Nanobody design against an actinomycete ECF sigma-24 subunit

The starting design was a 122-residue nanobody (VHH), modelled against an RNA polymerase sigma-24 subunit of the ECF subfamily from Actinomycetes. Every structure and binding outcome here was computed, and none was measured. Residues are numbered sequentially along each chain, not by an antibody scheme.

Target sequence: MKVPAFPPDGSGFDAFVRQSAAGLLRLGNILTLDRAAAEDLAQETLIRVGLAWPRLRADGNPVGYAQRTMTNLFLNQRRRRRPVPIGTIPEIAREDTALAAVDSTATVRRILASLPPKQRAVIALRYVADLSDDEIGRLLDCAPATVRSQLSRGLSRLRATLTTEG

Starting nanobody: QVQLVESGGGSVQPGESLRLSCQASGRTISGFRMAWYRQAPGKQRELVARISWSDITYYGDSAWGRFTISRDNTRNTVYLQMTSLNVEDTAVYYCNGRGRRGPFSDDVEDYWGRGTQVTVSS

Folding the sequences together gives this model.
Amino acid sequence: MKVPAFPPDGSGFDAFVRQSAAGLLRLGNILTLDRAAAEDLAQETLIRVGLAWPRLRADGNPVGYAQRTMTNLFLNQRRRRRPVPIGTIPEIAREDTALAAVDSTATVRRILASLPPKQRAVIALRYVADLSDDEIGRLLDCAPATVRSQLSRGLSRLRATLTTEG
Amino acid sequence: QVQLVESGGGSVQPGESLRLSCQASGRTISGFRMAWYRQAPGKQRELVARISWSDITYYGDSAWGRFTISRDNTRNTVYLQMTSLNVEDTAVYYCNGRGRRGPFSDDVEDYWGRGTQVTVSS
């Protein structure tokens, strides 16, 4: 029995998925800090892009739409499972410490986990995804001044955390 | 210091493909945001594609669906695969690298290549 392929009249969507899926998964991982949640978020994002594809193909920026969709899904999810509280991780395990690359990643993850979701999204989009204030504003449908305010508050909290870990 | 050297440019006909390469030296690019920009005669330089240090990609409107940015940190190289080229893609293409001095720092180091010419004509 053959599994149906995507129809040819949806052409371009397959190429978009191949081009974008890995990047969307990485964005989701940074937002959610949980690989399973990131996979679920990326999958739902791609489904929504697919449903909107006829309009996006004609009149849109599918990459921007996907990033906006994923970020909004993340910010609006009330039932998203929260990670186990970081305070129960007793210390950097010897294995984690012996894996030096994990030290910088684990520190970044802990700091991001401490932020409210909107501030985490803005910080991640700015410093991990390298978007400008204007790009973030268009993506989140808010003024660049609001983006700068959220960045400032998030950065203030992050810098205080980094200082106290010295 | 980081040096960026582009290659792979040339003349092609509409509909054809090219792959640009950007070889970095001096430091590994694994922590860098990398990008391709282009500048056509009489126009401002515009973003074509960029890839963050965490491999999150973004494409300018003119590149979407036709161009793919990728990186190979083991070769210290960034690529731009261009397909379905048209005359409007004629430009000098520049590789750009940006490194931050620490996580969440606005203190950045910017590096630019000298560019490689892409010409699309029938």
């Amino acid at each position: 029995m053959k599994v149906p392929a995507f129809p040819p009249d949806g052409s371009g969507f397959d190429a978009f998925v191949r081009q974008s899926a890995a990047g969307l998964l990485r964005l989701g991982n940074i937002l959610t800090l949980d690989r399973a949640a990131a996979e679920d978020l990326a999958q739902e994002t791609l489904i929504r892009v697919g449903l909107a594809w006829p309009r996006l193909r004609a009149d849109g920026n599918p990459v921007g739409y996907a990033q906006r969709t994923m970020t909004n899904l993340f910010l609006n999810q009330r039932r998203r499972r929260r990670p186990v509280p970081i305070g129960t991780i007793p210390e950097i395990a010897r294995e984690d410490t012996a894996l030096a690359a994990v030290d910088s990643t684990a520190t970044v993850r802990r700091i991001l986990a401490s932020l409210p979701p909107k501030q985490r999204a803005v910080i991640a989009l700015r410093y991990v995804a390298d978007l400008s204030d204007d790009e973030i504003g268009r993506l989140l449908d808010c003024a660049p001044a609001t983006v700068r305010s959220q960045l400032s508050r998030g950065l203030s909290r992050l810098r205080a955390t980094l200082t106290t870990e010295g | 210091q980081v040096q960026l050297v582009e290659s792979g440019g040339g003349s092609v006909q509409p509909g054809e493909s090219l792959r640009l390469s950007c070889q970095a030296s001096g430091r590994t690019i694994s922590g860098f945001r990398m990008a391709w920009y282009r500048q056509a005669p009489g126009k401002q330089r515009e973003l074509v594609a960029r890839i963050s240090w965490s491999d999150i990609t973004y494409y300018g409107d003119s590149a979407w669906g036709r161009f793919t940015i990728s990186r190979d940190n083991t070769r210290n190289t960034v690529y731009l695969q261009m397909t379905s080229l048209n005359v409007e893609d004629t430009a000098v293409y520049y590789c750009n690298g940006r490194g931050r001095r620490g996580p969440f720092s606005d203190d950045v180091e910017d590096y630019w290549g000298r560019g490689t010419q892409v010409t699309v004509s029938s």

The nanobody's CDR2 lay against target Arg26, Leu27 and the stretch from Tyr127 to Asp130, hydrogen bonding to that stretch's backbone, while binder Arg50 paired with target Glu135. In CDR3, Phe104 sat among hydrophobic helix residues, Arg100 formed a salt bridge with target Asp130, and Asp106 hydrogen bonded to target Tyr127. Framework Trp64 rested on target Phe16, Trp53 and Pro62.

All mutations below were in the binder. Each candidate was made from, and compared with, the best design at that point, called the parent.

1. The mutation p.Phe104His replaced the CDR3 ring that packed against target Val108, Ile123, Tyr127 and Leu158. Modelled in complex with the target, this candidate was seemingly a much weaker binder than the parent. It could not be placed reliably. Histidine is smaller and more polar, and probably suited these greasy surroundings poorly.

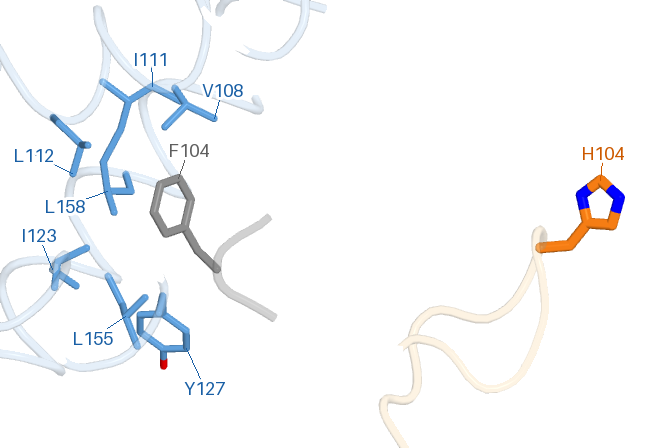
Close-up of p.Phe104His laid onto the parent's pose, with the old side chain gray, the new one orange, and target residues including Val108, Ile123, Tyr127 and Leu158 blue. The close-ups each come from a single predicted structure, whose polar contacts are dashed; some don't hold up in repeat predictions, and the text doesn't count them.

2. With p.Phe104Leu, the same ring gave way to a branched aliphatic side chain. Computationally, the candidate bound very unfavorably compared with the parent. No dependable pose emerged, suggesting that hydrophobicity was insufficient without phenylalanine's size or flat shape.

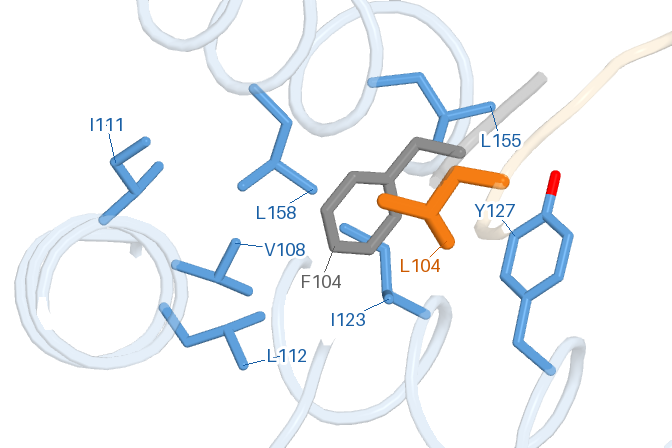
The p.Phe104Leu site with target Val108, Ile123, Tyr127 and Leu158.

3. The mutation p.Phe104Gly removed the side chain from that hydrophobic pocket altogether. Carrying it, the binder was severely impaired in predicted binding. Its position was uncertain; glycine would presumably leave the pocket empty and loosen the loop.

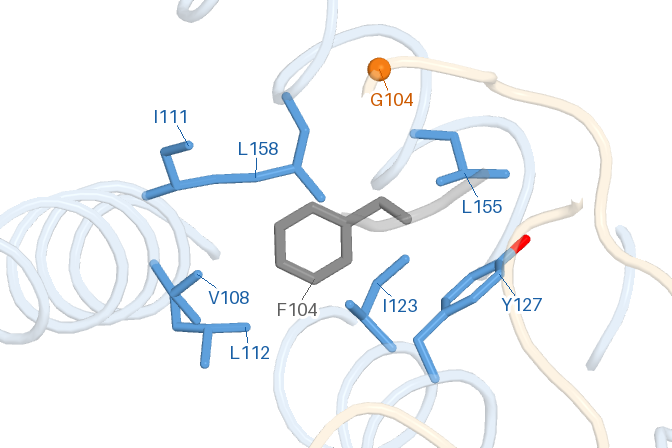
The p.Phe104Gly variant on the parent's pose, near target Ile123, Tyr127 and Leu158.

4. In CDR2, p.Ser54Asn changed a serine that hydrogen bonded to the backbone of target Val128. Following the mutation, the modelled complex showed essentially unchanged binding. The pose shifted, and Asn54 lay against target Arg26, hydrogen bonding to it through the binder's backbone. One contact apparently compensated for the other, and the parent was retained.

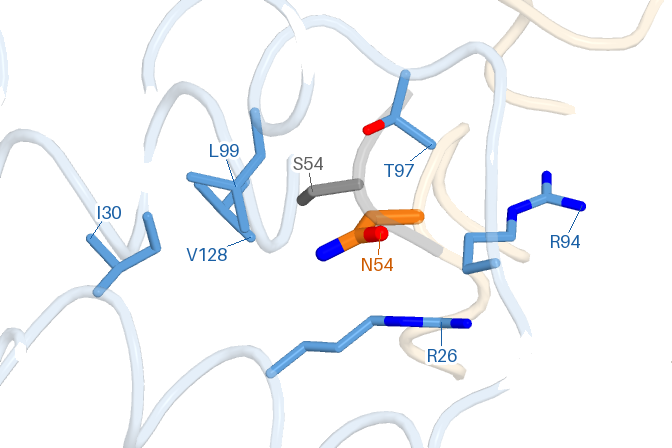
The p.Ser54Asn site with target Arg26, Ile30 and Val128.

5. This candidate combined p.Arg50Ser, at the salt bridge to target Glu135, with p.Phe104Trp in the hydrophobic pocket. It was predicted to engage the target far less strongly than the parent did. No credible arrangement was found. The lost charge, the bulkier ring or both could have been responsible.

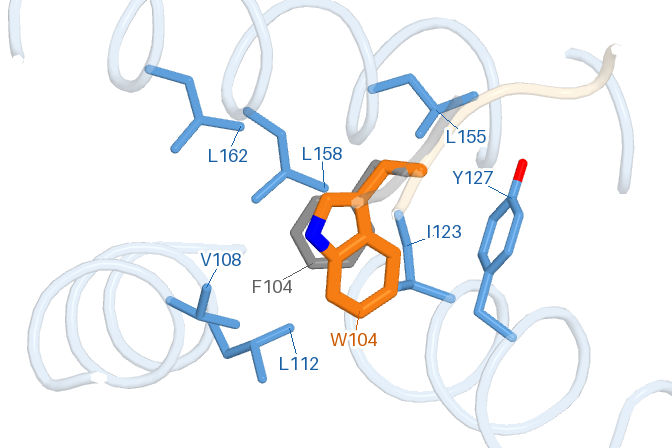
The p.Phe104Trp site with target Val108, Ile123, Tyr127 and Leu158.

6. Two CDR2 mutations came together: p.Ser54Ala removed the hydroxyl beside target Val128, and p.Ile56Phe enlarged a residue touching target Leu27, Val128 and Ala129. In the model, the candidate was seemingly a much stronger binder, and it became the parent. Ala54 packed against target Arg26 and Val128 and made a backbone-to-backbone hydrogen bond with Gly23. Phe56 reached target Gly23, Leu24, Val63, Gln67 and Ala129. Binder Tyr58 gained hydrogen bonds to target Gln67 and the Ala129 backbone, and Arg50 took over from Arg100 in pairing with target Asp130. The ring plausibly filled space between target helices, although this comparison did not separate the two mutations.

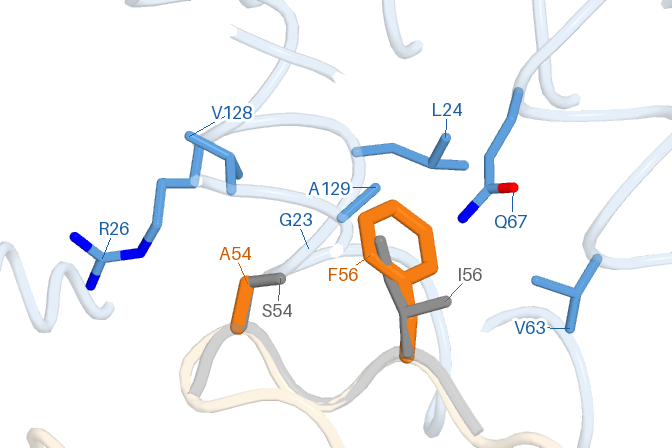
The p.Ser54Ala and p.Ile56Phe sites, with the old binder laid onto the new pose near target Gly23, Arg26, Val63 and Val128.

7. The next pair was p.Ser52Asn and p.Phe104Tyr. Ser52 only grazed target Val128, Ala129 and Asp130. Phe104 now packed against target Leu112, Ile123, Tyr127 and Leu158, with its backbone hydrogen bonded to Arg159. Computationally, this binder compared very unfavorably with the parent. It had no trustworthy pose, so neither new side chain could be assessed.

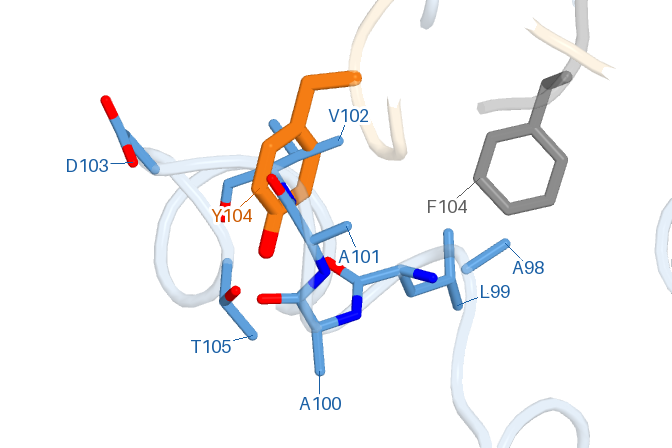
The p.Phe104Tyr site laid onto the parent's pose, with target Leu99, Val102 and Asp103.

8. Here p.Phe104Tyr, in the same pocket, accompanied p.Asp55Pro, at a CDR2 residue that just brushed target Gln19. Carrying both, the binder was greatly impaired in predicted binding. Its placement was again unreliable, and suspicion fell on the tyrosine shared with candidate 7.

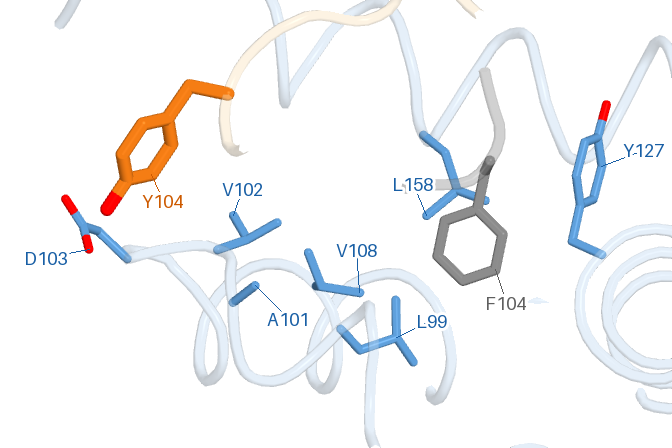
The p.Phe104Tyr site laid onto the parent's pose, with target Val108, Tyr127 and Leu158.

9. Alone, p.Phe104Tyr added just a hydroxyl to the ring contacting target Leu112, Ile123, Tyr127 and Leu158. Following this change, the complex showed sharply impaired computed binding. No convincing pose formed, so tyrosine was enough to account for the previous two results. The pocket probably lacked room or a polar partner for the hydroxyl.

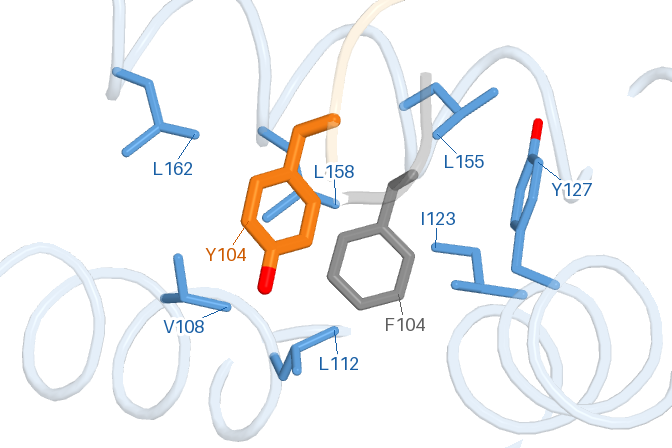
The p.Phe104Tyr site with target Leu112, Ile123, Tyr127 and Leu158.

10. The mutations p.Ser52Asn and p.Thr57Leu altered two lightly engaged CDR2 residues, the serine beside target Val128 to Asp130 and the threonine near target Gln19 and Val63. The variant was predicted to engage the target about as strongly as the parent, which was kept. Asn52 hydrogen bonded to the backbone of target Val128 and Ala129 and touched Asp130, while Leu57 rested on Gln19. These gains may have been offset as binder Arg50 lost its hydrogen bond to the target Asp130 backbone and Tyr58 left target Leu131.

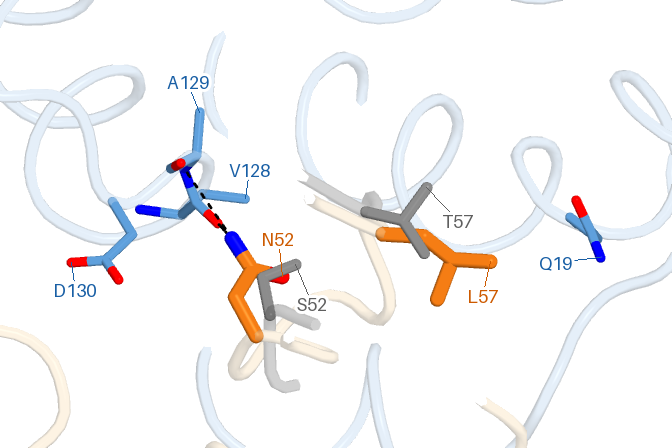
The p.Ser52Asn and p.Thr57Leu sites with target Gln19, Val128, Ala129 and Asp130.

11. Two arginines were introduced: p.Ser52Arg at the light contact with target Val128 to Asp130, and p.Pro103Arg at a CDR3 proline lying against target Val102. When modelled, the candidate was seemingly a far weaker binder. It could not be positioned with confidence. Crowding at position 52 or a more flexible CDR3 might explain this, but neither mutation was tested alone.

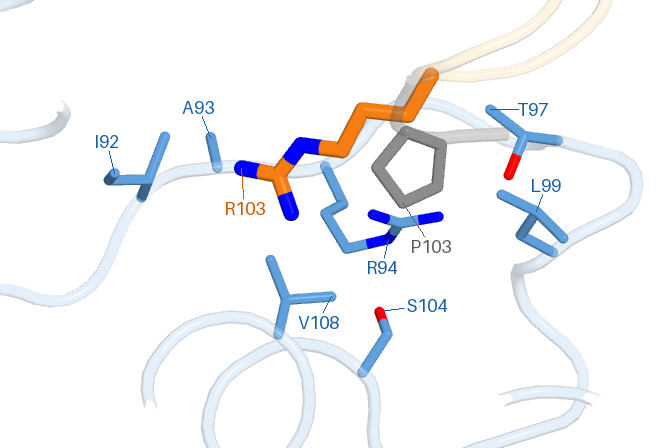
The p.Pro103Arg site with target Arg94, Thr97, Leu99 and Val108.

12. The pair p.Phe56Ile and p.Tyr58Leu replaced two CDR2 rings. Phe56 contacted target Gly23, Leu24, Val63, Gln67 and Ala129; Tyr58 hydrogen bonded to target Gln67 and the Ala129 backbone and leaned on Leu131. Computationally, the candidate bound unfavorably compared with the parent. In a shifted pose, Ile56 touched only target Gly23, Val128 and Ala129, and Leu58 skimmed Glu135. Binder Asp106 switched its salt bridge from target Arg159 to Arg126, Arg100 regained target Asp130, and Asp55 met target Arg26. These changes apparently did not make up for the lost ring contacts.

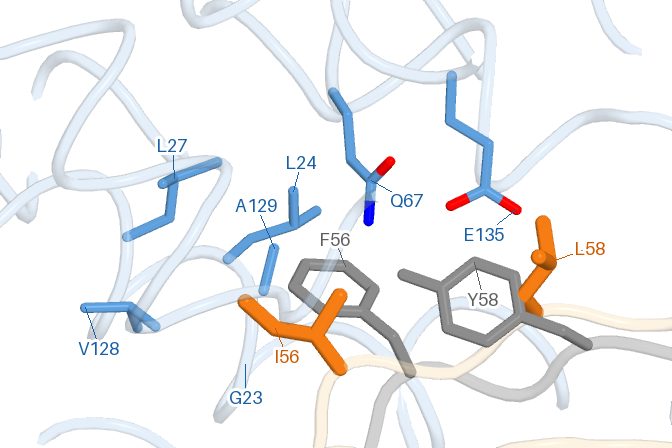
The p.Phe56Ile and p.Tyr58Leu sites with target Gly23, Gln67, Ala129 and Glu135.

13. The mutation p.Asp55Pro was made alone, at the aspartate that scarcely reached target Gln19. Carrying it, the binder was improved in predicted binding and became the parent. Pro55 made only glancing contacts with target Gln19, Ala22, Gly23 and Arg26. Binder Trp53 picked up target Leu99, while Ala54 lost its packing against target Arg26 and Phe104 lost Leu112. The contacts did not clearly explain the gain; proline may have stiffened the CDR2 turn in a useful shape.

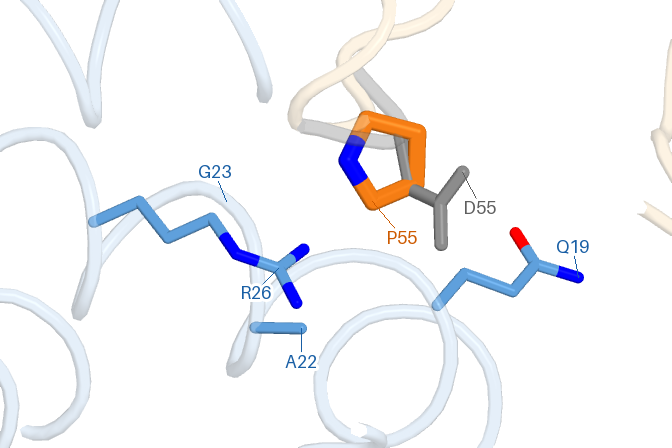
The p.Asp55Pro site with target Gln19, Ala22, Gly23 and Arg26.

14. This candidate carried p.Arg50Leu and p.Phe56Gly. Arg50 formed salt bridges with target Asp130 and Glu135 and bonded to the Asp130 backbone, while Phe56 covered target Gly23, Leu24, Leu27, Val63, Gln67 and Ala129. Following the mutations, the complex showed heavily impaired predicted binding. No reliable pose remained. Losing either the charge pairing or the ring's packing could have caused this.

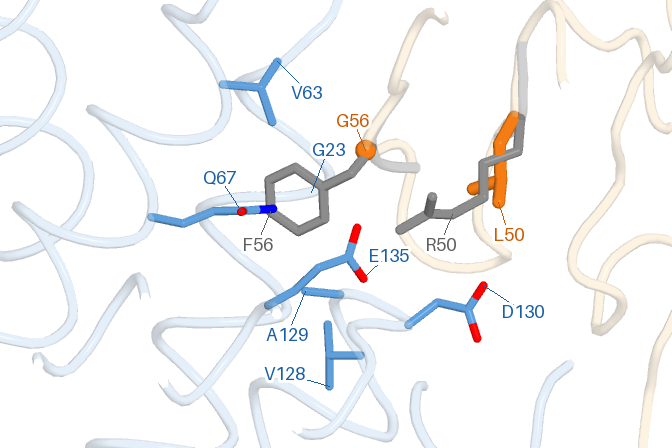
The p.Arg50Leu and p.Phe56Gly sites laid onto the parent's pose, with target Gly23, Val63, Asp130 and Glu135.

15. The mutation p.Tyr58Phe removed the hydroxyl from the residue that bonded to target Gln67 and the Ala129 backbone and touched Leu131. The variant was expected to engage the target less strongly than the parent did. Phe58 retained only a faint contact with target Glu135, suggesting that the hydroxyl's bonds had held the ring in place.

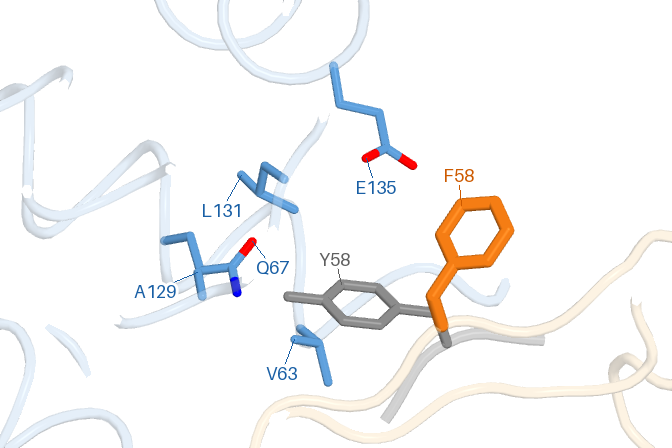
The p.Tyr58Phe site with target Gln67, Ala129, Leu131 and Glu135.

16. With p.Phe56Asn, a small amide replaced the ring spanning target Gly23, Leu24, Leu27, Val63, Gln67 and Ala129. Modelled with the target, the candidate was seemingly a much weaker binder. Its pose was unresolved. Asparagine was probably too short and polar for this mostly nonpolar surface.

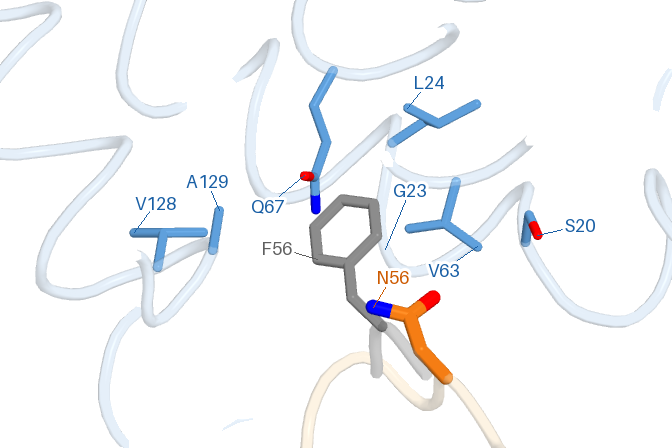
The p.Phe56Asn site with target Gly23, Leu24, Val63 and Gln67.

17. The mutation p.Phe56Ile returned the same broadly packed position to its starting residue. Computationally, the candidate bound far less favorably than the parent. Ile56 reached only target Gly23, Val128 and Ala129. Binder Arg50 lost both bonds to target Asp130, and Tyr58 lost its bond to target Gln67. The ring thus appeared to support neighboring polar contacts as well as its own packing, consistent with a major role in candidate 6.

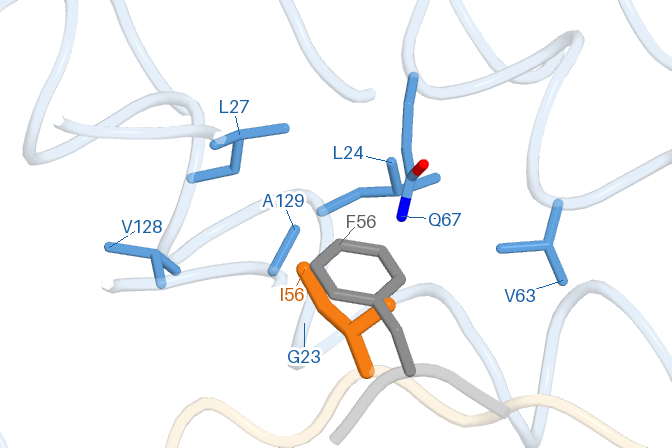
The p.Phe56Ile site with target Gly23, Leu24, Val63, Val128 and Ala129.

18. The pair p.Ser52Asn and p.Thr57Leu was applied to the parent containing Pro55, in which Ser52 hydrogen bonded to the target Val128 backbone and Thr57 grazed target Val63. Carrying both, the binder was improved in predicted binding, and the pair was kept. Asn52 preserved the backbone bond and added one to target Asp130, while Leu57 packed against target Gln19. Binder Trp53 gained a hydrogen bond from its backbone to target Arg26, Tyr58 met target Val63, and Trp64 bonded to the target Arg57 backbone. Lost were the Arg50 salt bridge to target Asp130 and the packing of Trp53 and Ala54 on target Leu99 and Val128, respectively. The pair had been neutral in candidate 10, so its benefit may have depended on a loop shaped by Pro55.

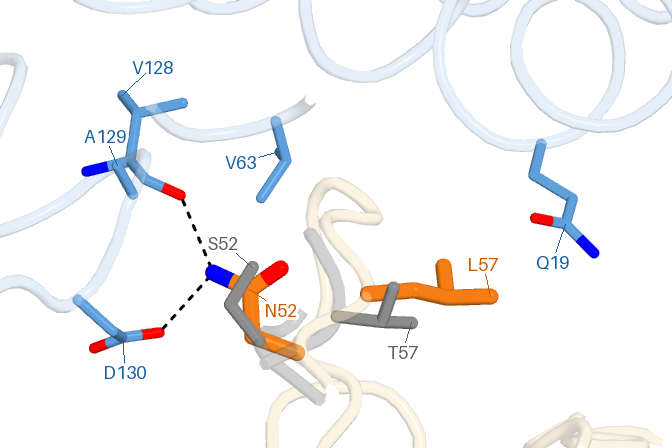
The p.Ser52Asn and p.Thr57Leu sites with target Gln19, Val63, Val128 and Asp130.

Candidate 18 was the best design overall, carrying p.Ser52Asn, p.Ser54Ala, p.Asp55Pro, p.Ile56Phe and p.Thr57Leu. It had a confidently modelled interface and was predicted to bind far better than the start.

Final nanobody: QVQLVESGGGSVQPGESLRLSCQASGRTISGFRMAWYRQAPGKQRELVARINWAPFLYYGDSAWGRFTISRDNTRNTVYLQMTSLNVEDTAVYYCNGRGRRGPFSDDVEDYWGRGTQVTVSS

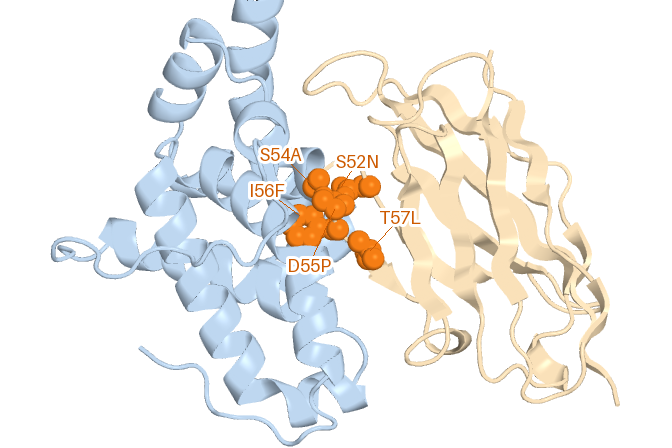
The whole final complex, with the target pale blue, the binder pale orange and side chains that differ from the start as orange spheres.

Against this target, the predictions favored two phenylalanine anchors. Binder Phe104 filled the pocket formed by target Val108, Ile123, Tyr127, Leu158 and Leu162, while Phe56 spanned target Gly23, Leu24, Leu27, Val63, Gln67, Val128 and Ala129. Binder position 58 favored tyrosine, whose hydroxyl could reach target Gln67 and the Ala129 backbone. Around these rings, the preferred CDR2 had a small Ala54, a rigid Pro55 and, in that setting, polar Asn52 together with nonpolar Leu57.

The final model also paired binder Arg50 with target Glu135, Arg100 with target Asp130, and Asp106 with target Arg126 and Arg159, though none of these charges was tested alone. The predictions argued against smaller or more polar residues at either anchor and against removing the Tyr58 hydroxyl. They also disfavored the combinations that replaced Arg50, enlarged position 104 to tryptophan, or put arginine at positions 52 and 103.